The target is an L,D-transpeptidase family protein from Polymorphobacter fuscus.

Target sequence: MTLFASLSAGTVEAFNEAVPAVFGRAGTIAADAKREGDGASPIGAWPVRAALLRPDRMAAPATALPWRWLRADDGWSDDAADPAYNRPVRHPHRFGAERLWRDDGAYDIIIVLGHNDRPPLAPLGSAIFFHCTRPDRRPTQGCVAVDRPVLARWLDRLQPGDRLVIAP

Starting minibinder sequence: MEFFEKFKEAYDKKDKEEIKRLMREFVKENKGLSLVQMLKLVDKRAKEAGSTQDQQDVLFEFLIKAVQELMN

Predicted structure:
């Protein structure tokens, strides 16, 4: 299955529905031009790898994706100097890393995408996820987000081999 | 010869230059479409033609690059 995220349409289209979506605050960017901190969603077809899920906010999903429960000390390295750049880590961590256990609901469901991950190359971008919108639906720092009820429904239908296409 | 037959042949031969040429031709023939519309069209037709996941990944990679080159 291919999911189509279009900035110009402001939607992600999948499973015979098109839903409102938010993108990076700087819009979209060519994948080879993307750099850490640029705020842009990378144009490309990115494999869906796995899901990280809040145990206190949902029941175990019926997904075929590899998945695990998110932990309070889970992080994701976004530090270009880190040997673990663009990989999951645990806090406390010696390098800069995003904390994944958020109070705003944005990371209640994290779909890990295959952006800059085989191998990760600093500083070409990190932590590009497909995740839930915040309550105010503000733009992301490069991720793509849809509302949690939608993403929860889609999670049960996602499987290895699926792709999220990000396009202008 | 149909576009997808030519693509499958170039793919099997690992002929990257022919794949690039085919993608540029596709972009020019479909210049009224946006990138996402072209990707949807290629996705639909590749699945109808029985393309493998690996073939579809190569199609998407090369089509995106061709659009970036021709629309910049």
């Amino acid at each position: 299955m291919t999911l189509f995220a279009s900035l110009s349409a402001g939607t992600v289209e999948a499973f015979n529905e098109a839903v409102p979506a938010v993108f990076g605050r700087a819009g979209t960017i060519a994948a080879d031009a993307k750099r850490e901190g640029d705020g842009a969603s990378p144009i490309g077809a990115w494999p869906v790898r796995a899901a990280l899920l809040r145990p206190d906010r949902m029941a175990a999903p019926a997904t075929a994706l590899p998945w695990r429960w998110l932990r309070a000390d889970d992080g994701w390295s976004d530090d270009a100097a880190d040997p673990a750049y663009n990989r999951p880590v645990r806090h406390p961590h010696r390098f800069g890393a995003e904390r994944l256990w958020r109070d705003d609901g944005a990371y209640d469901i994290i779909i890990v995408l295959g952006h800059n991950d085989r191998p990760p190359l600093a500083p070409l971008g990190s932590a590009i996820f497909f995740h839930c919108t915040r309550p105010d639906r503000r733009p992301t720092q490069g991720c793509v987000a849809v509302d949690r009820p939608v993403l929860a429904r889609w999670l049960d239908r996602l499987q290895p081999g699926d792709r999220l296409v990000i396009a202008p | 010869m149909e576009f997808f037959e030519k693509f499958k042949e170039a793919y099997d031969k690992k002929d990257k230059e022919e794949i690039k040429r085919l993608m540029r031709e596709f972009v020019k023939e479909n210049k009224g479409l946006s990138l996402v519309q072209m990707l949807k069209l290629v996705d639909k037709r590749a699945k109808e033609a029985g393309s493998t996941q690996d073939q579809q990944d190569v199609l998407f990679e090369f089509l995106i690059k061709a659009v970036q080159e021709l629309m910049n």

All structures and binding effects described here are computed predictions, not experimental measurements.

## Trial 1: L35V

The predicted effect of L35V, in binder helix 3, is strongly unfavorable for binding. Leucine rests against target A167, whereas the variant with the shorter valine cannot be placed reliably on the target, leaving no new contacts to explain the loss. The starting sequence remains the working design.

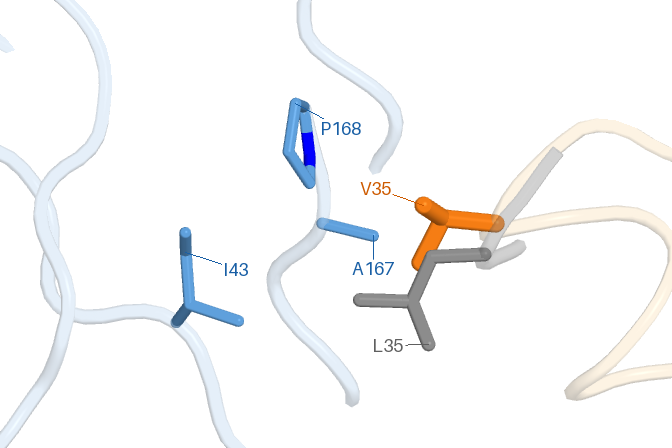
L35V overlaid on the earlier pose, with the old side chain gray, the new one orange, and target I43, A167 and P168 blue. These views use one predicted model apiece and draw its polar contacts as dashes; some don't hold up in repeat predictions, and the text doesn't count them.

## Trial 2: D57F

D57F, in helix 4, is expected to leave the binder holding the target less tightly. Aspartate forms a salt bridge with target R163. Phenylalanine lies against target P47 and R163, but nonpolar contact seems a poor exchange for paired charges. The binder keeps D57.

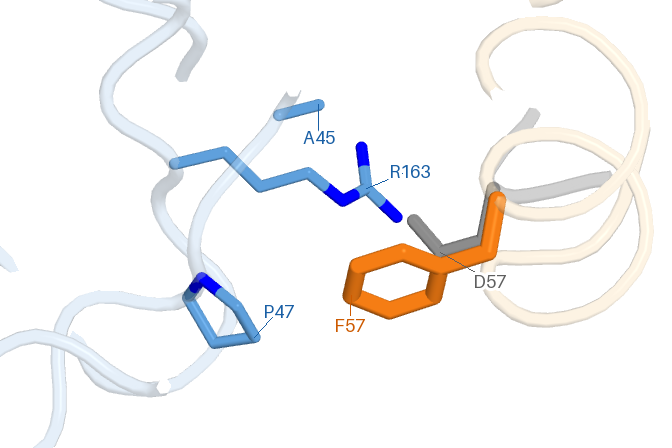
D57F beside target A45, P47 and R163.

## Trial 3: D43E and Q53K

Introducing D43E in helix 3 and Q53K in helix 4 increases the binder's predicted affinity. Glutamate, one carbon longer than aspartate, keeps the hydrogen bond to target T2, gives up target F4 and reaches target R163 for a salt bridge. Where glutamine only grazed the target, lysine hydrogen-bonds to the backbone of target G161, despite the like charge of R163 nearby.

Binder L39 also gains contact with target F4 and V165. Neither replacement can be credited alone, and both enter the working design.

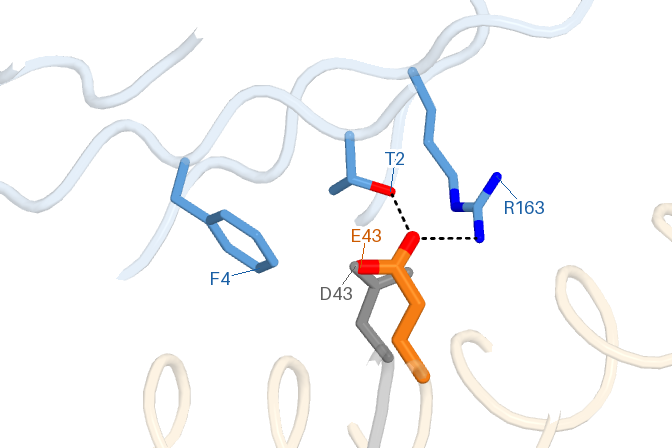
D43E with target T2, F4 and R163.

## Trial 4: F60Y

On this prediction, F60Y in helix 4 would make binding much weaker. Phenylalanine sits among target strand residues T2, A45, R163 and V165; tyrosine picks up target F4 but loses A45 and R163. Its added hydroxyl may be hard to accommodate on this patch. Binder F60 stays.

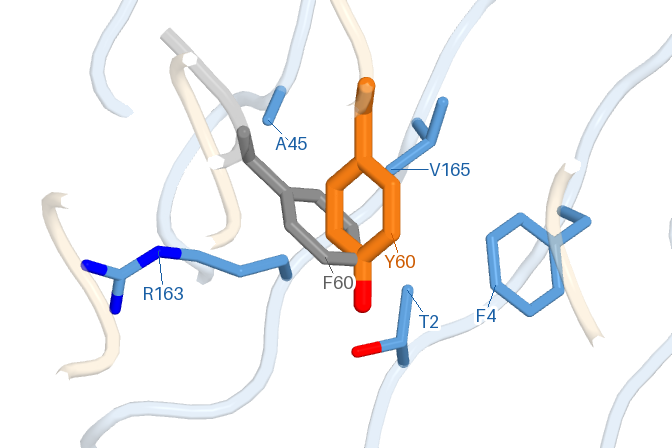
F60Y among target T2, F4, A45, R163 and V165.

## Trial 5: L39H

For L39H, in helix 3, the computed effect on binding is very unfavorable. Leucine covers target F4 and V165, while the histidine variant has no dependable binding arrangement. A polar ring plausibly suits these hydrophobic partners poorly. The working design keeps L39.

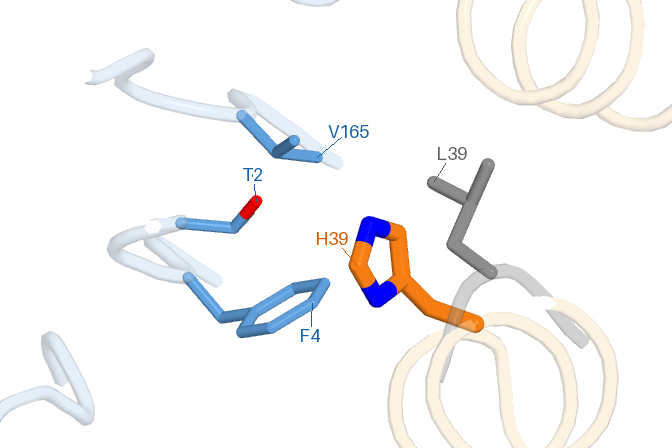
L39H near target T2, F4 and V165.

## Trial 6: I64A

I64A, in helix 4, is predicted to leave the binder gripping the target more tightly. Isoleucine lies against target G44 and A45; with alanine, the binder shifts and this position meets target A167. Binder L35 gains target P168, and binder D57 gains target A45, although the salt bridge from binder E43 disappears. Removing bulk may let the helices settle into a better fit. I64A is carried forward.

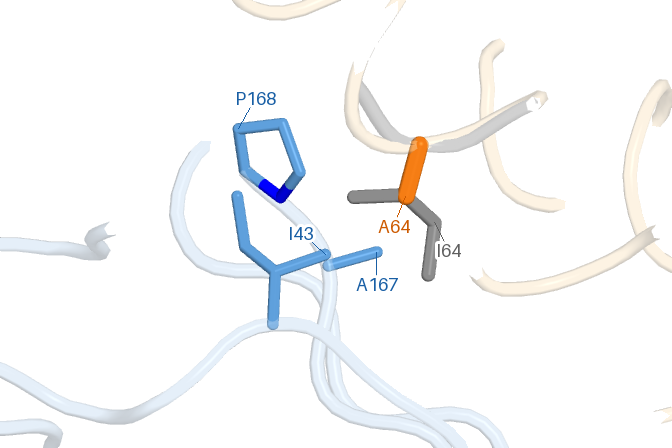
I64A with target I43, A167 and P168, the old binder overlaid on the new pose.

## Trial 7: D57L

Putting D57L into helix 4 sharply decreases the modelled affinity. Leucine touches target A45 and R163, as aspartate does, but cannot form the salt bridge. Binder E43 pairs with that arginine instead, while binder Q68 loses its hydrogen bonds to target T28. Together with D57F, this suggests that negative charge matters here, and binder D57 is retained.

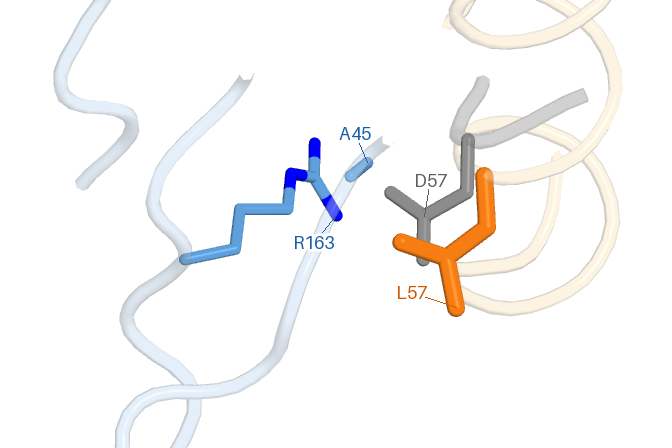
D57L against target A45 and R163.

## Trial 8: A64F

As modelled, A64F in helix 4 would make binding far weaker. The ring trades alanine's contact with target A167 for target I43, G44 and A45. The binder shifts, and its L35 leaves target A167 and P168. As with isoleucine, bulk here seems to prevent the seating that alanine allows. The working design keeps A64.

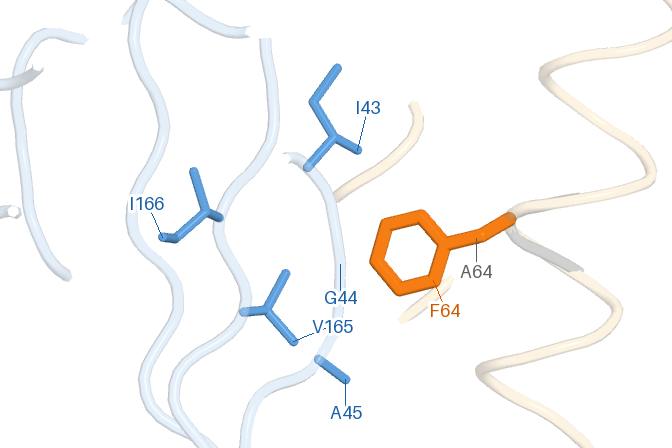
A64F with target I43, G44, A45, V165 and I166, the old binder overlaid on the new pose.

## Trial 9: K53Q and F60I

The predicted effect of K53Q with F60I, both in helix 4, is roughly neutral. Lysine by now only skims target G161 and R163, and glutamine rests on that arginine. Isoleucine keeps target V165 but loses the ring's contacts with target T2, F4 and A45. Both replacements may be tolerated, or their effects may cancel. Neither is adopted.

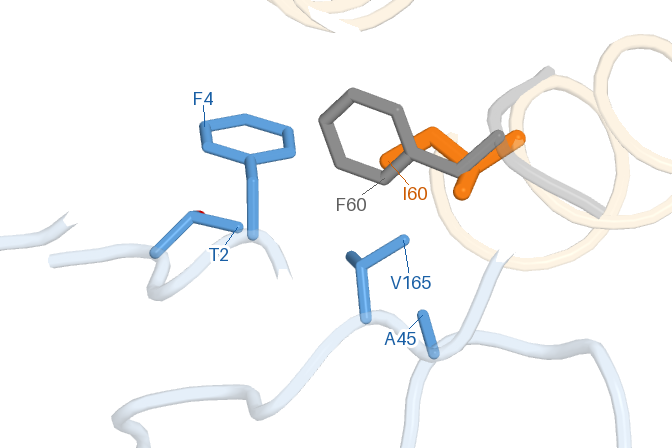
F60I among target T2, F4, A45 and V165.

## Trial 10: L35V

Made in the present working design, L35V is expected to tighten binding. Leucine reaches from helix 3 to target A167 and P168; valine scarcely meets them, and binder V67 gains contact with P168.

The same replacement was strongly disfavored in trial 1. The shift accompanying I64A may have changed the room available, though D43E and Q53K have also arrived since. A rejected replacement can be worth revisiting once its surroundings change. L35V joins the working design.

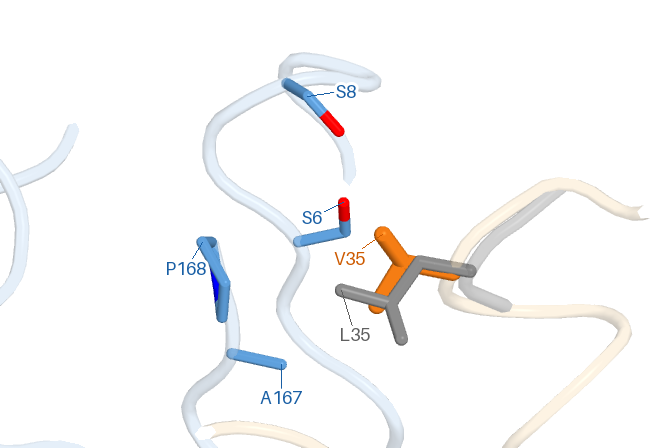
L35V near target S6, S8, A167 and P168.

## Trial 11: V36A and Q68E

Introducing V36A in helix 3 and Q68E in helix 4 greatly lowers the predicted affinity. Alanine loses valine's contact with target E13. Glutamine hydrogen-bonds to target loop residue T28, including its backbone, and touches target I43 and P168; glutamate retains only I43. Losing the amide's hydrogen-bond donor could matter, but the two effects cannot be separated. Both replacements are dropped.

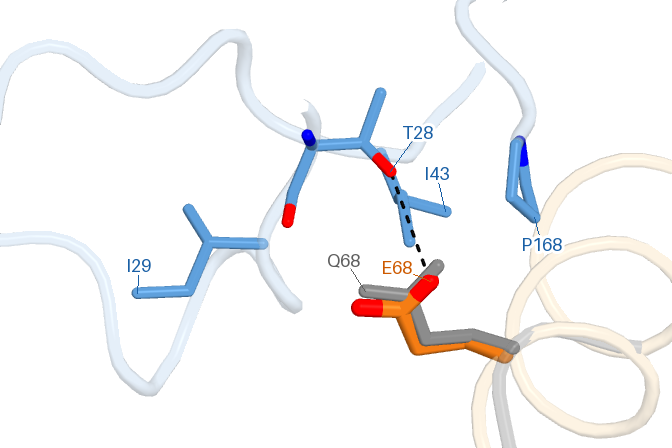
Q68E with target T28, I29, I43 and P168.

## Trial 12: F60L

On this prediction, F60L in helix 4 would make little difference to binding. Of the ring's target partners, T2, F4, A45 and V165, leucine keeps only V165, while binder E43 regains its salt bridge with target R163. Hydrophobic character and moderate size seem more important here than aromaticity. The working design keeps F60.

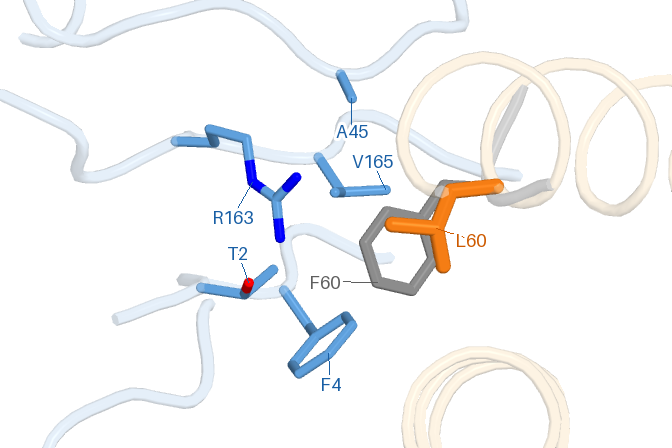
F60L beside target T2, F4, A45, R163 and V165.

## Trial 13: K40L and F60W

Together, K40L in helix 3 and F60W in helix 4 have a strongly unfavorable computed effect on binding. Beforehand, lysine forms a salt bridge with target E13, and both original side chains touch target F4. The variant's placement is too uncertain to assign contacts. The lost charge, tryptophan's bulk or both could be responsible. Neither replacement is kept.

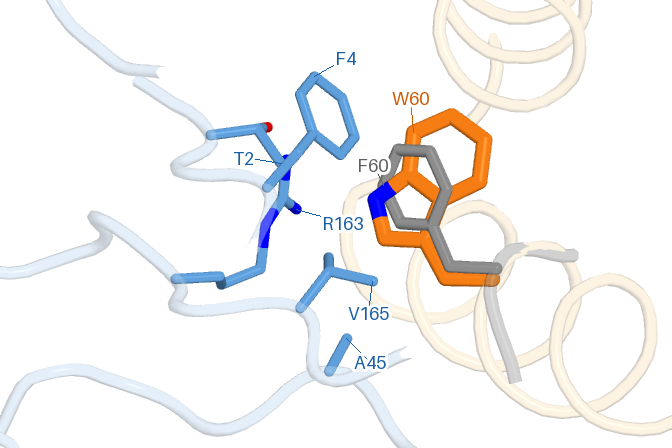
F60W overlaid on the earlier pose, with target T2, F4, A45, R163 and V165.

## Trial 14: V35F

V35F, in helix 3, is predicted to leave the binder much more loosely bound. Phenylalanine presses on target A167 and P168, which valine only brushes. However, binder V67 loses P168, binder K65 loses target A30, and binder Q68 loses its hydrogen bond to the backbone of target T28. Filling this space apparently costs helix 4 more useful contacts, so binder V35 stays.

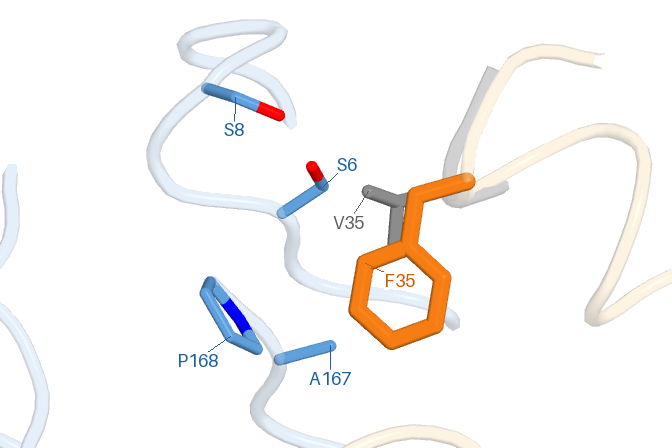
V35F near target S6, S8, A167 and P168.

## Trial 15: V36R

Introducing V36R into helix 3 steeply reduces the computed affinity. Valine rests against target E13, and arginine turns that contact into a salt bridge. Yet binder L39, E43 and F60 lose their contacts with target V165, T2 and A45, respectively. The new charge pair seems not to repay this disturbance along the strands. The binder keeps V36.

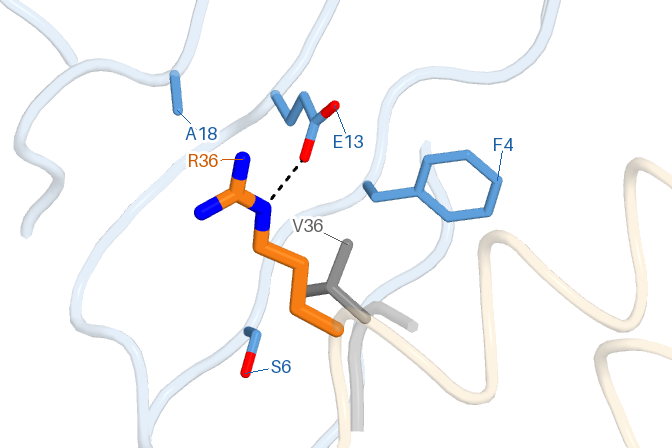
V36R with target F4, S6, E13 and A18.

## Trial 16: V36S and L39S

As modelled, V36S with L39S, both in helix 3, would make binding much weaker. Valine contacts target E13 and leucine covers target F4 and V165, but with two serines no trustworthy bound arrangement emerges. Lost nonpolar surface is a likely cause, though neither replacement is isolated. The working design is unchanged.

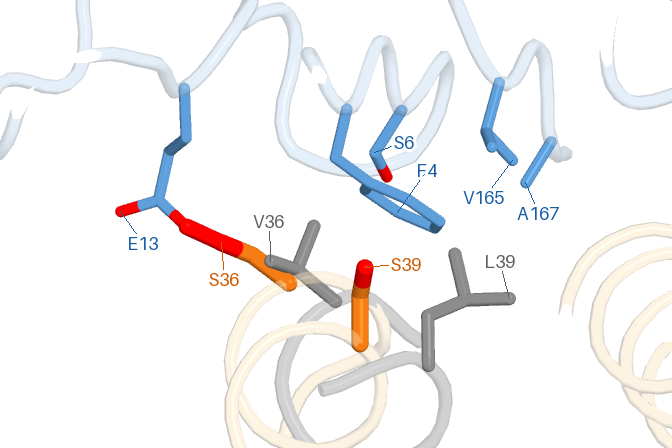
V36S and L39S with target F4, S6, E13, V165 and A167.

## The final design and what the target favors

The best design overall carries L35V, D43E, Q53K and I64A. It is predicted to bind far better than the starting sequence, through a confidently modelled interface.

Final sequence: MEFFEKFKEAYDKKDKEEIKRLMREFVKENKGLSVVQMLKLVEKRAKEAGSTKDQQDVLFEFLAKAVQELMN

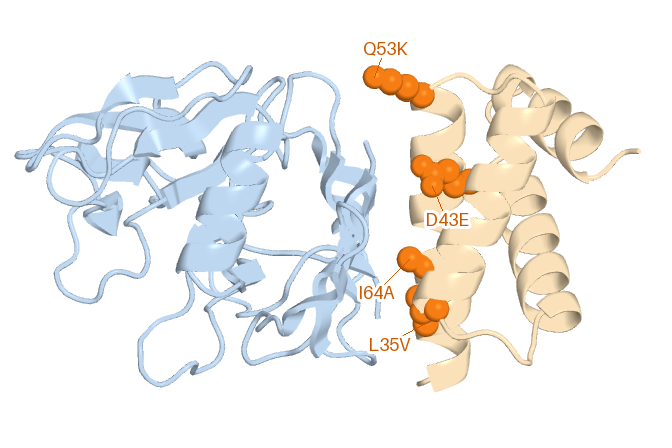
The final complex, with the target pale blue, the binder pale orange and side chains that differ from the start as orange spheres.

The predictions favor a binder that covers the target's strands around F4 and V165 with hydrophobic side chains: leucine at 39, and phenylalanine or leucine at 60. Around this patch they favor matched polar groups, with binder D57 pairing with target R163 as the best-supported example. Binder K40, E43 and Q68 engage target E13, T2 and T28, respectively, although these positions, like binder 53, were only changed alongside others.

The predictions also favor compact side chains: alanine at 64, valine at 36 and, once the other retained replacements are present, valine at 35. They argue against bulk at 64, phenylalanine at 35, arginine at 36, polar residues at 39, hydrophobic residues at 57, and tyrosine or possibly tryptophan at 60.